# Refining a nanobody against a PqqD family protein

The target was a small PqqD family protein from the bacterial order Hyphomicrobiales. The site on it combined a stretch of β-strand with neighbouring helices and loops, a surface where acidic side chains sat among hydrophobic ones.

Target sequence: MSENEVNLSCCLELASKVTLKAMGESEGGVLLKLDSGEMYTVNDTTVAFLETLDGKTTLSDAVGRLHGIFDVDREILESDLTSIAGELLDQKLIRIA

The binder was a nanobody of 126 residues, numbered here sequentially rather than by an antibody scheme.

Starting sequence: QVQLQESGGGLVQAGGSLTLSCAVSGLSLFLANMGWFRQAPGKEREFVAAINWNGGSTYYTDSVKGRFTISRDNAKNTVFLQMNSLKPEDTAVYYCAASLLERPDGVYDDRSYAYWGQGTQVTVSS

Modelled complex:
């Protein structure tokens, strides 16, 4: 799977056997692959993004939700979340529904 | 597309100073863990400095502590490496690197960084 396949109409969800533990306000979070034990630290924006992923929300919709929370231009956030989704897909932390 | 572009390299005499810049496009700087690495001819790429996504933690290899300072300007989406008291052994190509996910190996390992610049040459003459 490549980053070129991520677009704003994709619906995303956590990959099987991956859990997210948010560490609280401004503390980011941890993704854990239960099968391998691999852990990844993620920032507050990525935690908020991951919490929108339910297999039915498009990346475009997630951008809109986070734009209401974070003080960043929409176009910049759109690019940021596309990049985050690509890296998460490359590491098999999320999947396309 | 995330792109990192280093600038500010050049030739400088020992004892001099340079400021390297890394302009980041396609990604907001406050989302990224940023690092500087360097590679001298015939050597492996080595860690120089890093600053995490919240801006509160900075990291330096021992040989540059007290001489180099990493910083960032979120408004300009740019990371800086201020290099003072330069020595001939600092001669290298300097690379800017970024990651949105922190791998278990942490900030010191070049495998923890997903995005890389093209590099800028720093040459320190005696």
């Amino acid at each position: 799977m490549s980053e070129n396949e991520v677009n704003l109409s994709c619906c995303l969800e956590l990959a099987s056997k991956v859990t997210l533990k948010a560490m609280g306000e401004s503390e980011g979070g941890v993704l854990l692959k239960l099968d391998s034990g691999e852990m990844y630290t993620v920032n507050d924006t990525t935690v908020a993004f991951l919490e929108t992923l339910d297999g039915k929300t498009t990346l475009s919709d997630a951008v809109g939700r986070l734009h209401g929370i974070f003080d960043v231009d929409r176009e910049i956030l759109e690019s940021d979340l596309t990049s985050i989704a690509g890296e998460l897909l490359d590491q098999k932390l999320i999947r396309i529904a | 597309q995330v792109q990192l572009q280093e600038s500010g390299g050049g030739l400088v005499q020992a004892g001099g100073s340079l400021t390297l810049s890394c302009a980041v496009s396609g990604l907001s700087l406050f989302l990224a863990n940023m690092g500087w690495f360097r590679q001298a001819p015939g050597k492996e790429r080595e860690f120089v400095a890093a600053i995490n996504w919240n801006g509160g933690s900075t990291y330096y290899t021992d040989s540059v502590k007290g001489r180099f300072t990493i910083s960032r300007d979120n408004a300009k989406n740019t990371v800086f490496l201020q290099m003072n008291s330069l020595k001939p052994e600092d001669t290298a190509v300097y690379y800017c690197a970024a990651s949105l996910l922190e791998r278990p190996d942490g900030v010191y390992d070049d495998r923890s960084y997903a995005y890389w610049g093209q590099g800028t040459q720093v040459t320190v003459s005696s």

All structures and binding outcomes here were computed predictions, and none was measured in an experiment.

In the starting model, the nanobody's CDR1 loop lay against the target's helices around D80, CDR2 touched target N43, and CDR3 spanned the helix bearing target E87 and the strand bearing target Y40. Each mutant was built on the best design so far, called the baseline, and compared with it. Mutations always refer to the binder.

## CDR1 at the helices and CDR3 at the strand

The first mutant paired L31→H in CDR1 with E102→L in CDR3, and was expected to leave binding about as it was. L31 had rested against target T45 and D80, with a backbone hydrogen bond to target N43. Histidine kept the packing and exchanged that bond for one to target D80. Leucine at 102 only grazed the strand, losing the backbone pairing with target T41. Elsewhere, binder S99 gained a hydrogen bond to target E87, while binder S28 lost one to target D80. Gains and losses may have cancelled, and neither mutation was kept.

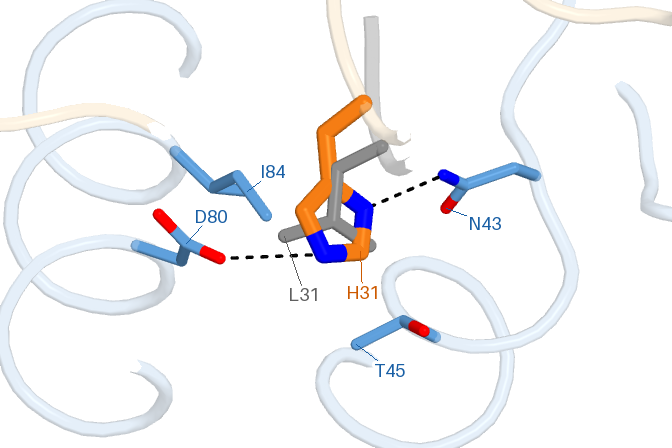
L31→H near target N43, T45, D80 and I84, with the old side chain in gray, the new one in orange and target residues in blue. Only one of the repeated predictions is pictured each time, with dashes for its possible hydrogen bonds; some don't hold up in repeat predictions, and the text doesn't count them.

For L31→I alone, the predicted verdict was an improved binder. Isoleucine still met target T45 and D80 and also reached target I84, although this model lacked both the backbone bond to target N43 and the bond from binder R103 to target Q91. Isoleucine branches closer to the backbone than leucine, and that shape probably suited the hydrophobic surface between the helices. This mutant became the baseline.

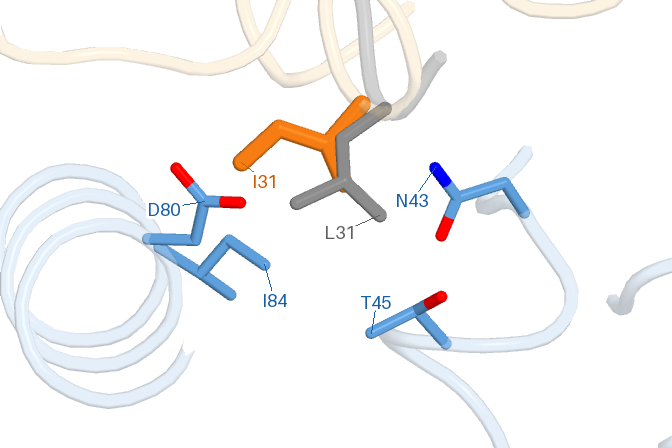
L31→I among target N43, T45, D80 and I84.

Predicted engagement of the target waned with R103→P in CDR3. In the baseline, arginine had formed a salt bridge with target E38 and had both leaned on and hydrogen-bonded to target Y40. The mutant could not be placed reliably on the target, so its contacts were unknown. Proline lacks arginine's charge and reach and also restricts the backbone, any of which might have mattered. R103 stayed.

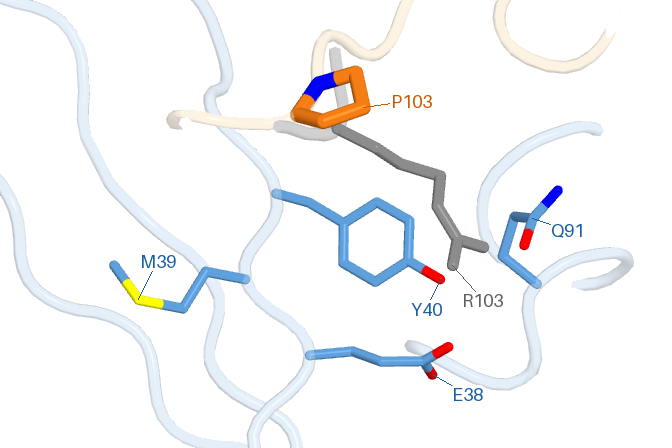
R103→P beside target E38, M39, Y40 and Q91.

With F30→L introduced in CDR1, the computed affinity held roughly steady. Phenylalanine had only brushed target N43 and T45, and leucine found no lasting contact. Binder S28 also lost a hydrogen bond to target D80. The aromatic ring seemed to contribute little in this pose, and the baseline was unchanged.

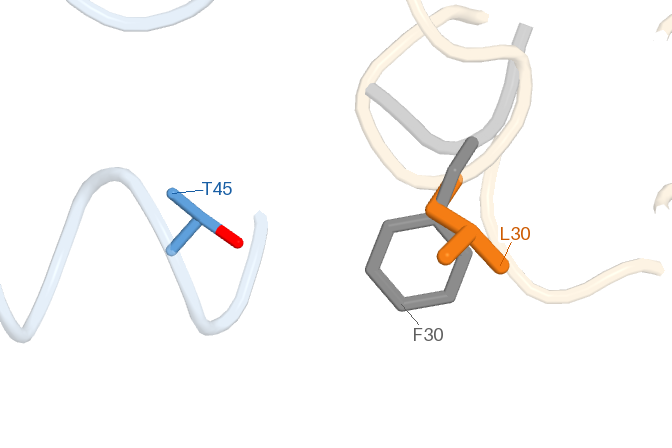
F30→L shown with target T45.

## Along the helix from target S79 to E87

With L101→I in CDR3, the modelled complex seemed far more tightly bound. Leucine had touched target Y40, E87, L88 and Q91. Isoleucine sat against target V42, E87 and Q91 and added a backbone hydrogen bond to that same E87. The two side chains are equal in size, so the gain plausibly came from how the loop settled between strand and helix. I101 joined I31 in the baseline.

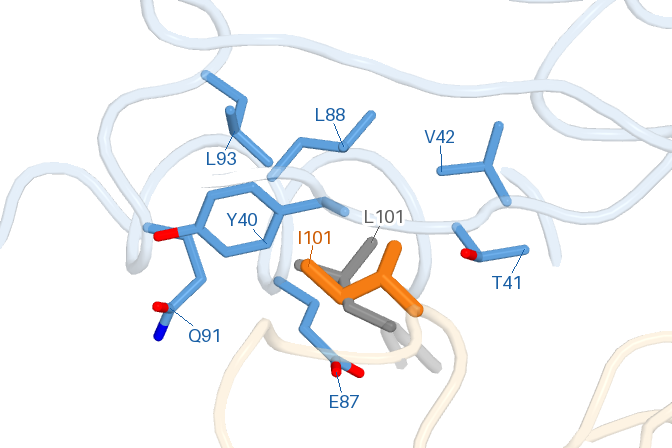
L101→I among target Y40, V42, E87, L88 and Q91.

G26→Y in CDR1 was expected to make little difference to binding. Both residues made a backbone hydrogen bond to target S79, an interaction that needs no particular side chain. The new ring found no partner of its own, though binder W53 picked up a contact with target G28. Glycine was retained.

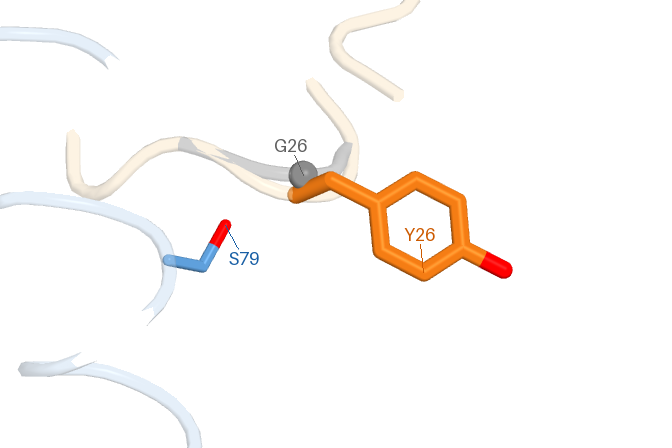
G26→Y next to target S79.

The computed verdict on I31→Y was a severely impaired binder. Isoleucine had nestled against target T45, D80 and I84, and this model of the baseline also showed its backbone bond to target N43, a reminder that fine contacts varied between predictions. The tyrosine mutant gave no trustworthy pose. Since leucine, isoleucine and histidine had all been accommodated here, tyrosine may simply have been too large. It was discarded.

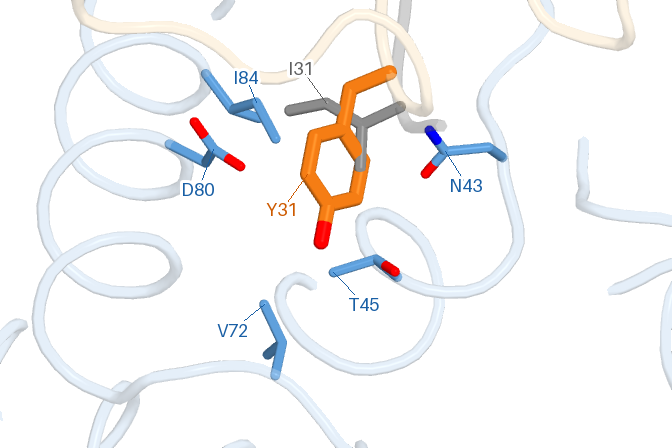
I31→Y with target N43, T45, V72, D80 and I84.

## CDR3 between the strand and the helix

With I101→L and Y115→F together, predicted engagement of the target persisted almost unchanged. The restored leucine touched target L88 in place of V42 and gave up its backbone bond to target E87. Binder L100 lost its own backbone bond to that glutamate, and binder R103 and P104 lost contact with target Q91 and E38, respectively. Meanwhile, F115 pressed against target E87, which tyrosine had only skimmed. Given the earlier advantage of I101, F115 may have offset a loss, but it was never tested alone. The baseline kept I101 and Y115.

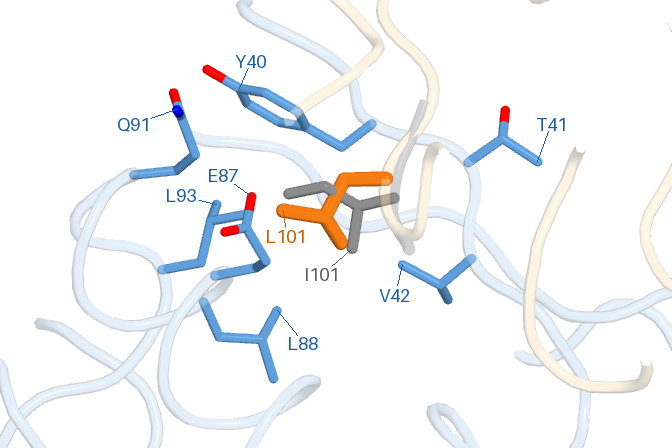
I101→L among target Y40, V42, E87, L88 and Q91.

With R103→K introduced, the modelled affinity stayed about level. Arginine had lain against target Y40 and Q91, whereas lysine kept to target Y40 and formed a salt bridge with target E38. Binder I101 also gained contact with target Y40, but binder E102 and P104 lost packing along the strand. Set beside the proline result, this suggested that either long, flexible, positive side chain could serve. Arginine remained in the baseline.

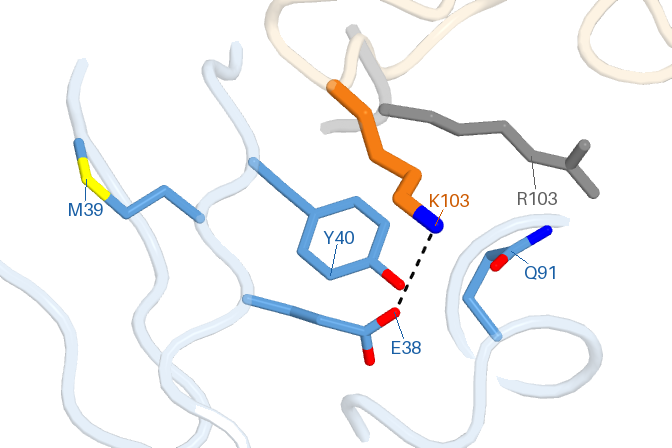
R103→K beside target E38, M39, Y40 and Q91.

With L100→H, the predicted complex seemed far more loosely bound. Histidine preserved leucine's contacts with target S83, I84 and E87, including the backbone bond, and even added a hydrogen bond to that glutamate. Binder I101 gained contact with target Y40 as well. The losses lay in other loops: binder I31 parted from target T45 and I84, and binder W53 from target D44. A polar ring may have suited this partly hydrophobic spot poorly and unsettled its neighbours. An extra hydrogen bond was no guarantee of a better design, and L100 stayed.

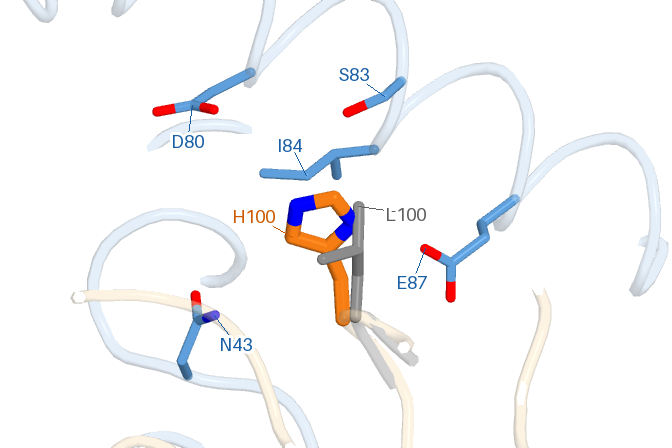
L100→H with target N43, D80, S83, I84 and E87.

I101→F was expected to weaken binding greatly. Phenylalanine touched target Y40, L88 and L93 in addition to isoleucine's partners, and binder Y115 gained a hydrogen bond to target E87. However, binder positions 100 and 101 both lost their backbone bonds to that glutamate, and binder E102 came away from target T41. Those backbone bonds had also vanished in the neutral I101→L, Y115→F mutant, so their loss was probably not the whole explanation. The bulky ring may have wedged the loop out of place. The mutation was dropped.

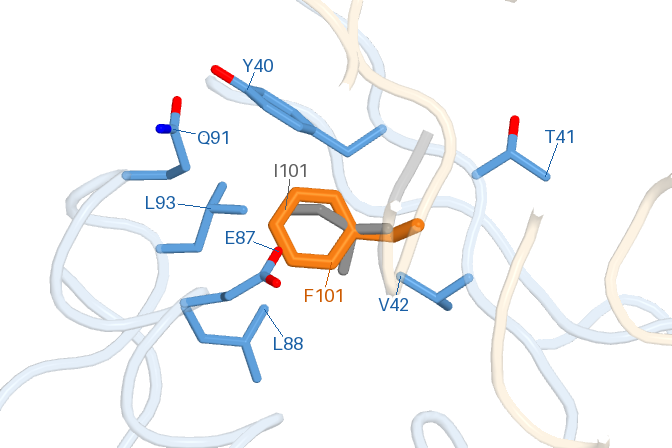
I101→F among target Y40, T41, V42, E87, L88, Q91 and L93.

## The loops around target N43 and D80

For the CDR1 pair L27→D and F30→L, the predicted verdict was a much poorer binder. L27 had made only glancing contact with target D80 and S83, whereas aspartate put a negative charge right beside target D80. The pose shifted. F30 had touched target V72, but L30 lay against target T45, D80, L81 and I84, with a backbone bond to target N43. Binder I31 lost target T45, and binder G26 and S28 lost their backbone bonds to the helix, though binder Q1 and L29 formed new ones with the target. F30→L had been neutral on an earlier baseline, making charge repulsion the likelier cause, but L27→D was not tested separately. Neither was carried forward.

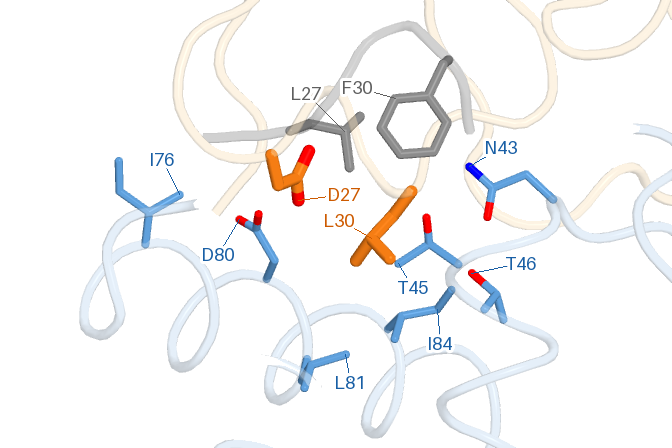
L27→D and F30→L near target N43, T45, D80, L81 and I84, with the old binder laid onto the new pose.

Computed engagement of the target declined with L100→A in CDR3. Alanine kept the backbone bond to target E87 and added one to target N43, but lost leucine's packing against target S83, I84 and E87. Binder I101 also lost contact with target Q91. Together with the histidine mutant, this implied that position 100 needed both hydrophobic character and enough bulk to cover the helix. Leucine was retained.

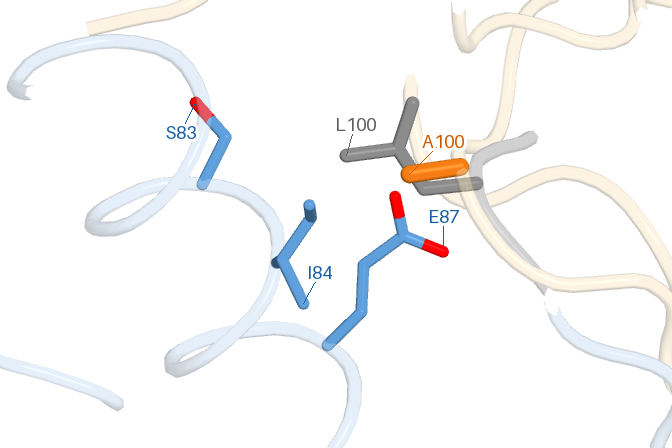
L100→A facing target S83, I84 and E87.

With W53→A introduced in CDR2, the predicted affinity fell sharply. Tryptophan had covered target N43 and D44, while alanine made no persistent contact, and binder E102 also lost its packing against target T41. A broad, flat ring can lie closely on polar residues too, and here it probably supported one side of the interface. W53 stayed.

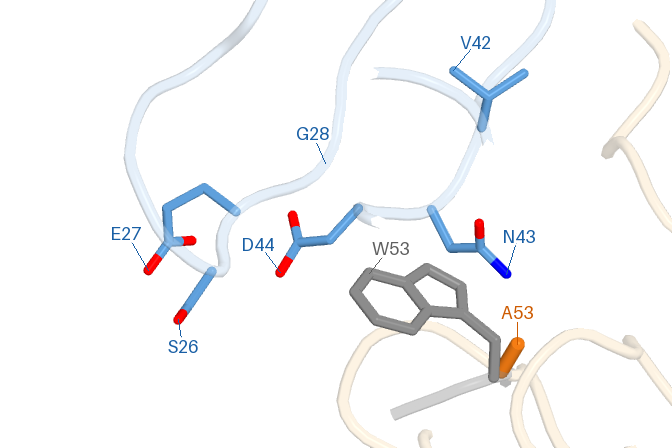
W53→A with target S26, E27, G28, V42, N43 and D44.

## The margins of CDR3

With S99→V, the modelled complex seemed more tightly bound. Serine and valine both scarcely reached target E87, while nearby binder I101 exchanged contact with target Q91 for target Y40. Direct contacts did not explain the gain, although valine favours an extended backbone and may have steadied the base of the loop. V99 entered the baseline.

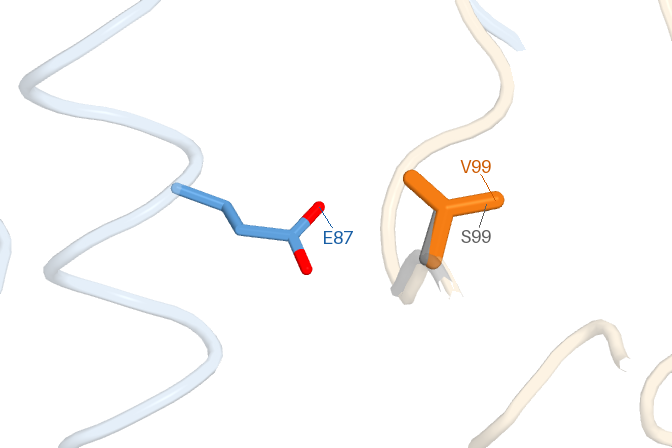
S99→V near target E87.

G106→L and S112→G together were expected to improve binding. Neither position held a stable contact with the target before or after. Elsewhere, binder I31 gained packing against target N43, binder E102 a hydrogen bond to target T41, and binder R103 a salt bridge with target E38. Removing one glycine and adding another changes where a loop can bend, which might have reseated CDR3. The two effects could not be separated, and both mutations were kept.

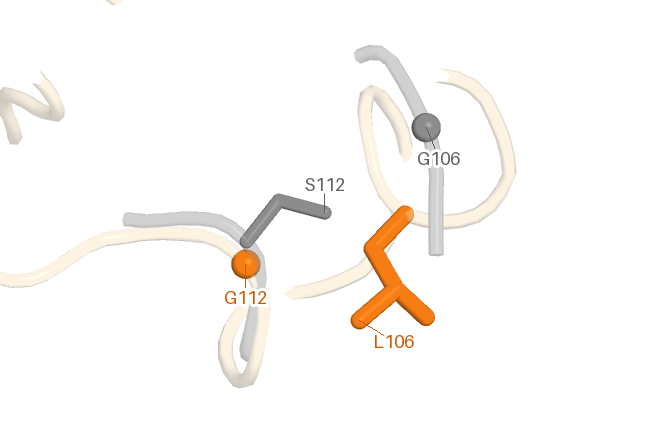
G106→L and S112→G, with no target residue close enough to be drawn.

## The interface as a whole

The best design carried L31→I, S99→V, L101→I, G106→L and S112→G. It was predicted to bind far better than the starting nanobody, and its interface was modelled with confidence.

Final sequence: QVQLQESGGGLVQAGGSLTLSCAVSGLSLFIANMGWFRQAPGKEREFVAAINWNGGSTYYTDSVKGRFTISRDNAKNTVFLQMNSLKPEDTAVYYCAAVLIERPDLVYDDRGYAYWGQGTQVTVSS

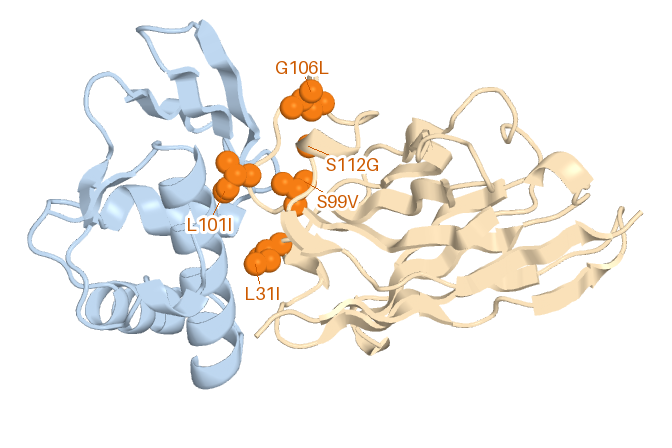
The whole final complex, with the target in pale blue, the binder in pale orange and side chains that differ from the start as orange spheres.

The predictions favoured an interface carried by closely fitted hydrophobic side chains at binder positions 31, 53, 100 and 101. Isoleucine fared best at 31, against target T45, D80 and I84, and at 101, between the target's strand and helix. Position 100 preferred leucine over target S83, I84 and E87, and position 53 called for the broad ring of tryptophan over target N43 and D44.

Around this core, the models favoured arginine or lysine at binder position 103, near target E38 and Y40. Backbone hydrogen bonds tied CDR1 to target N43, S79 and D80, and CDR3 to target T41 and E87. Binder V99 and the L106, G112 pair appeared to help indirectly.

The changes the predictions argued against were large aromatic rings at binder positions 31 and 101, histidine or alanine at 100, trimming of W53, proline at 103 and, less certainly, a negative charge beside target D80. In these models, a side chain of suitable shape counted for more than one that merely touched more of the target.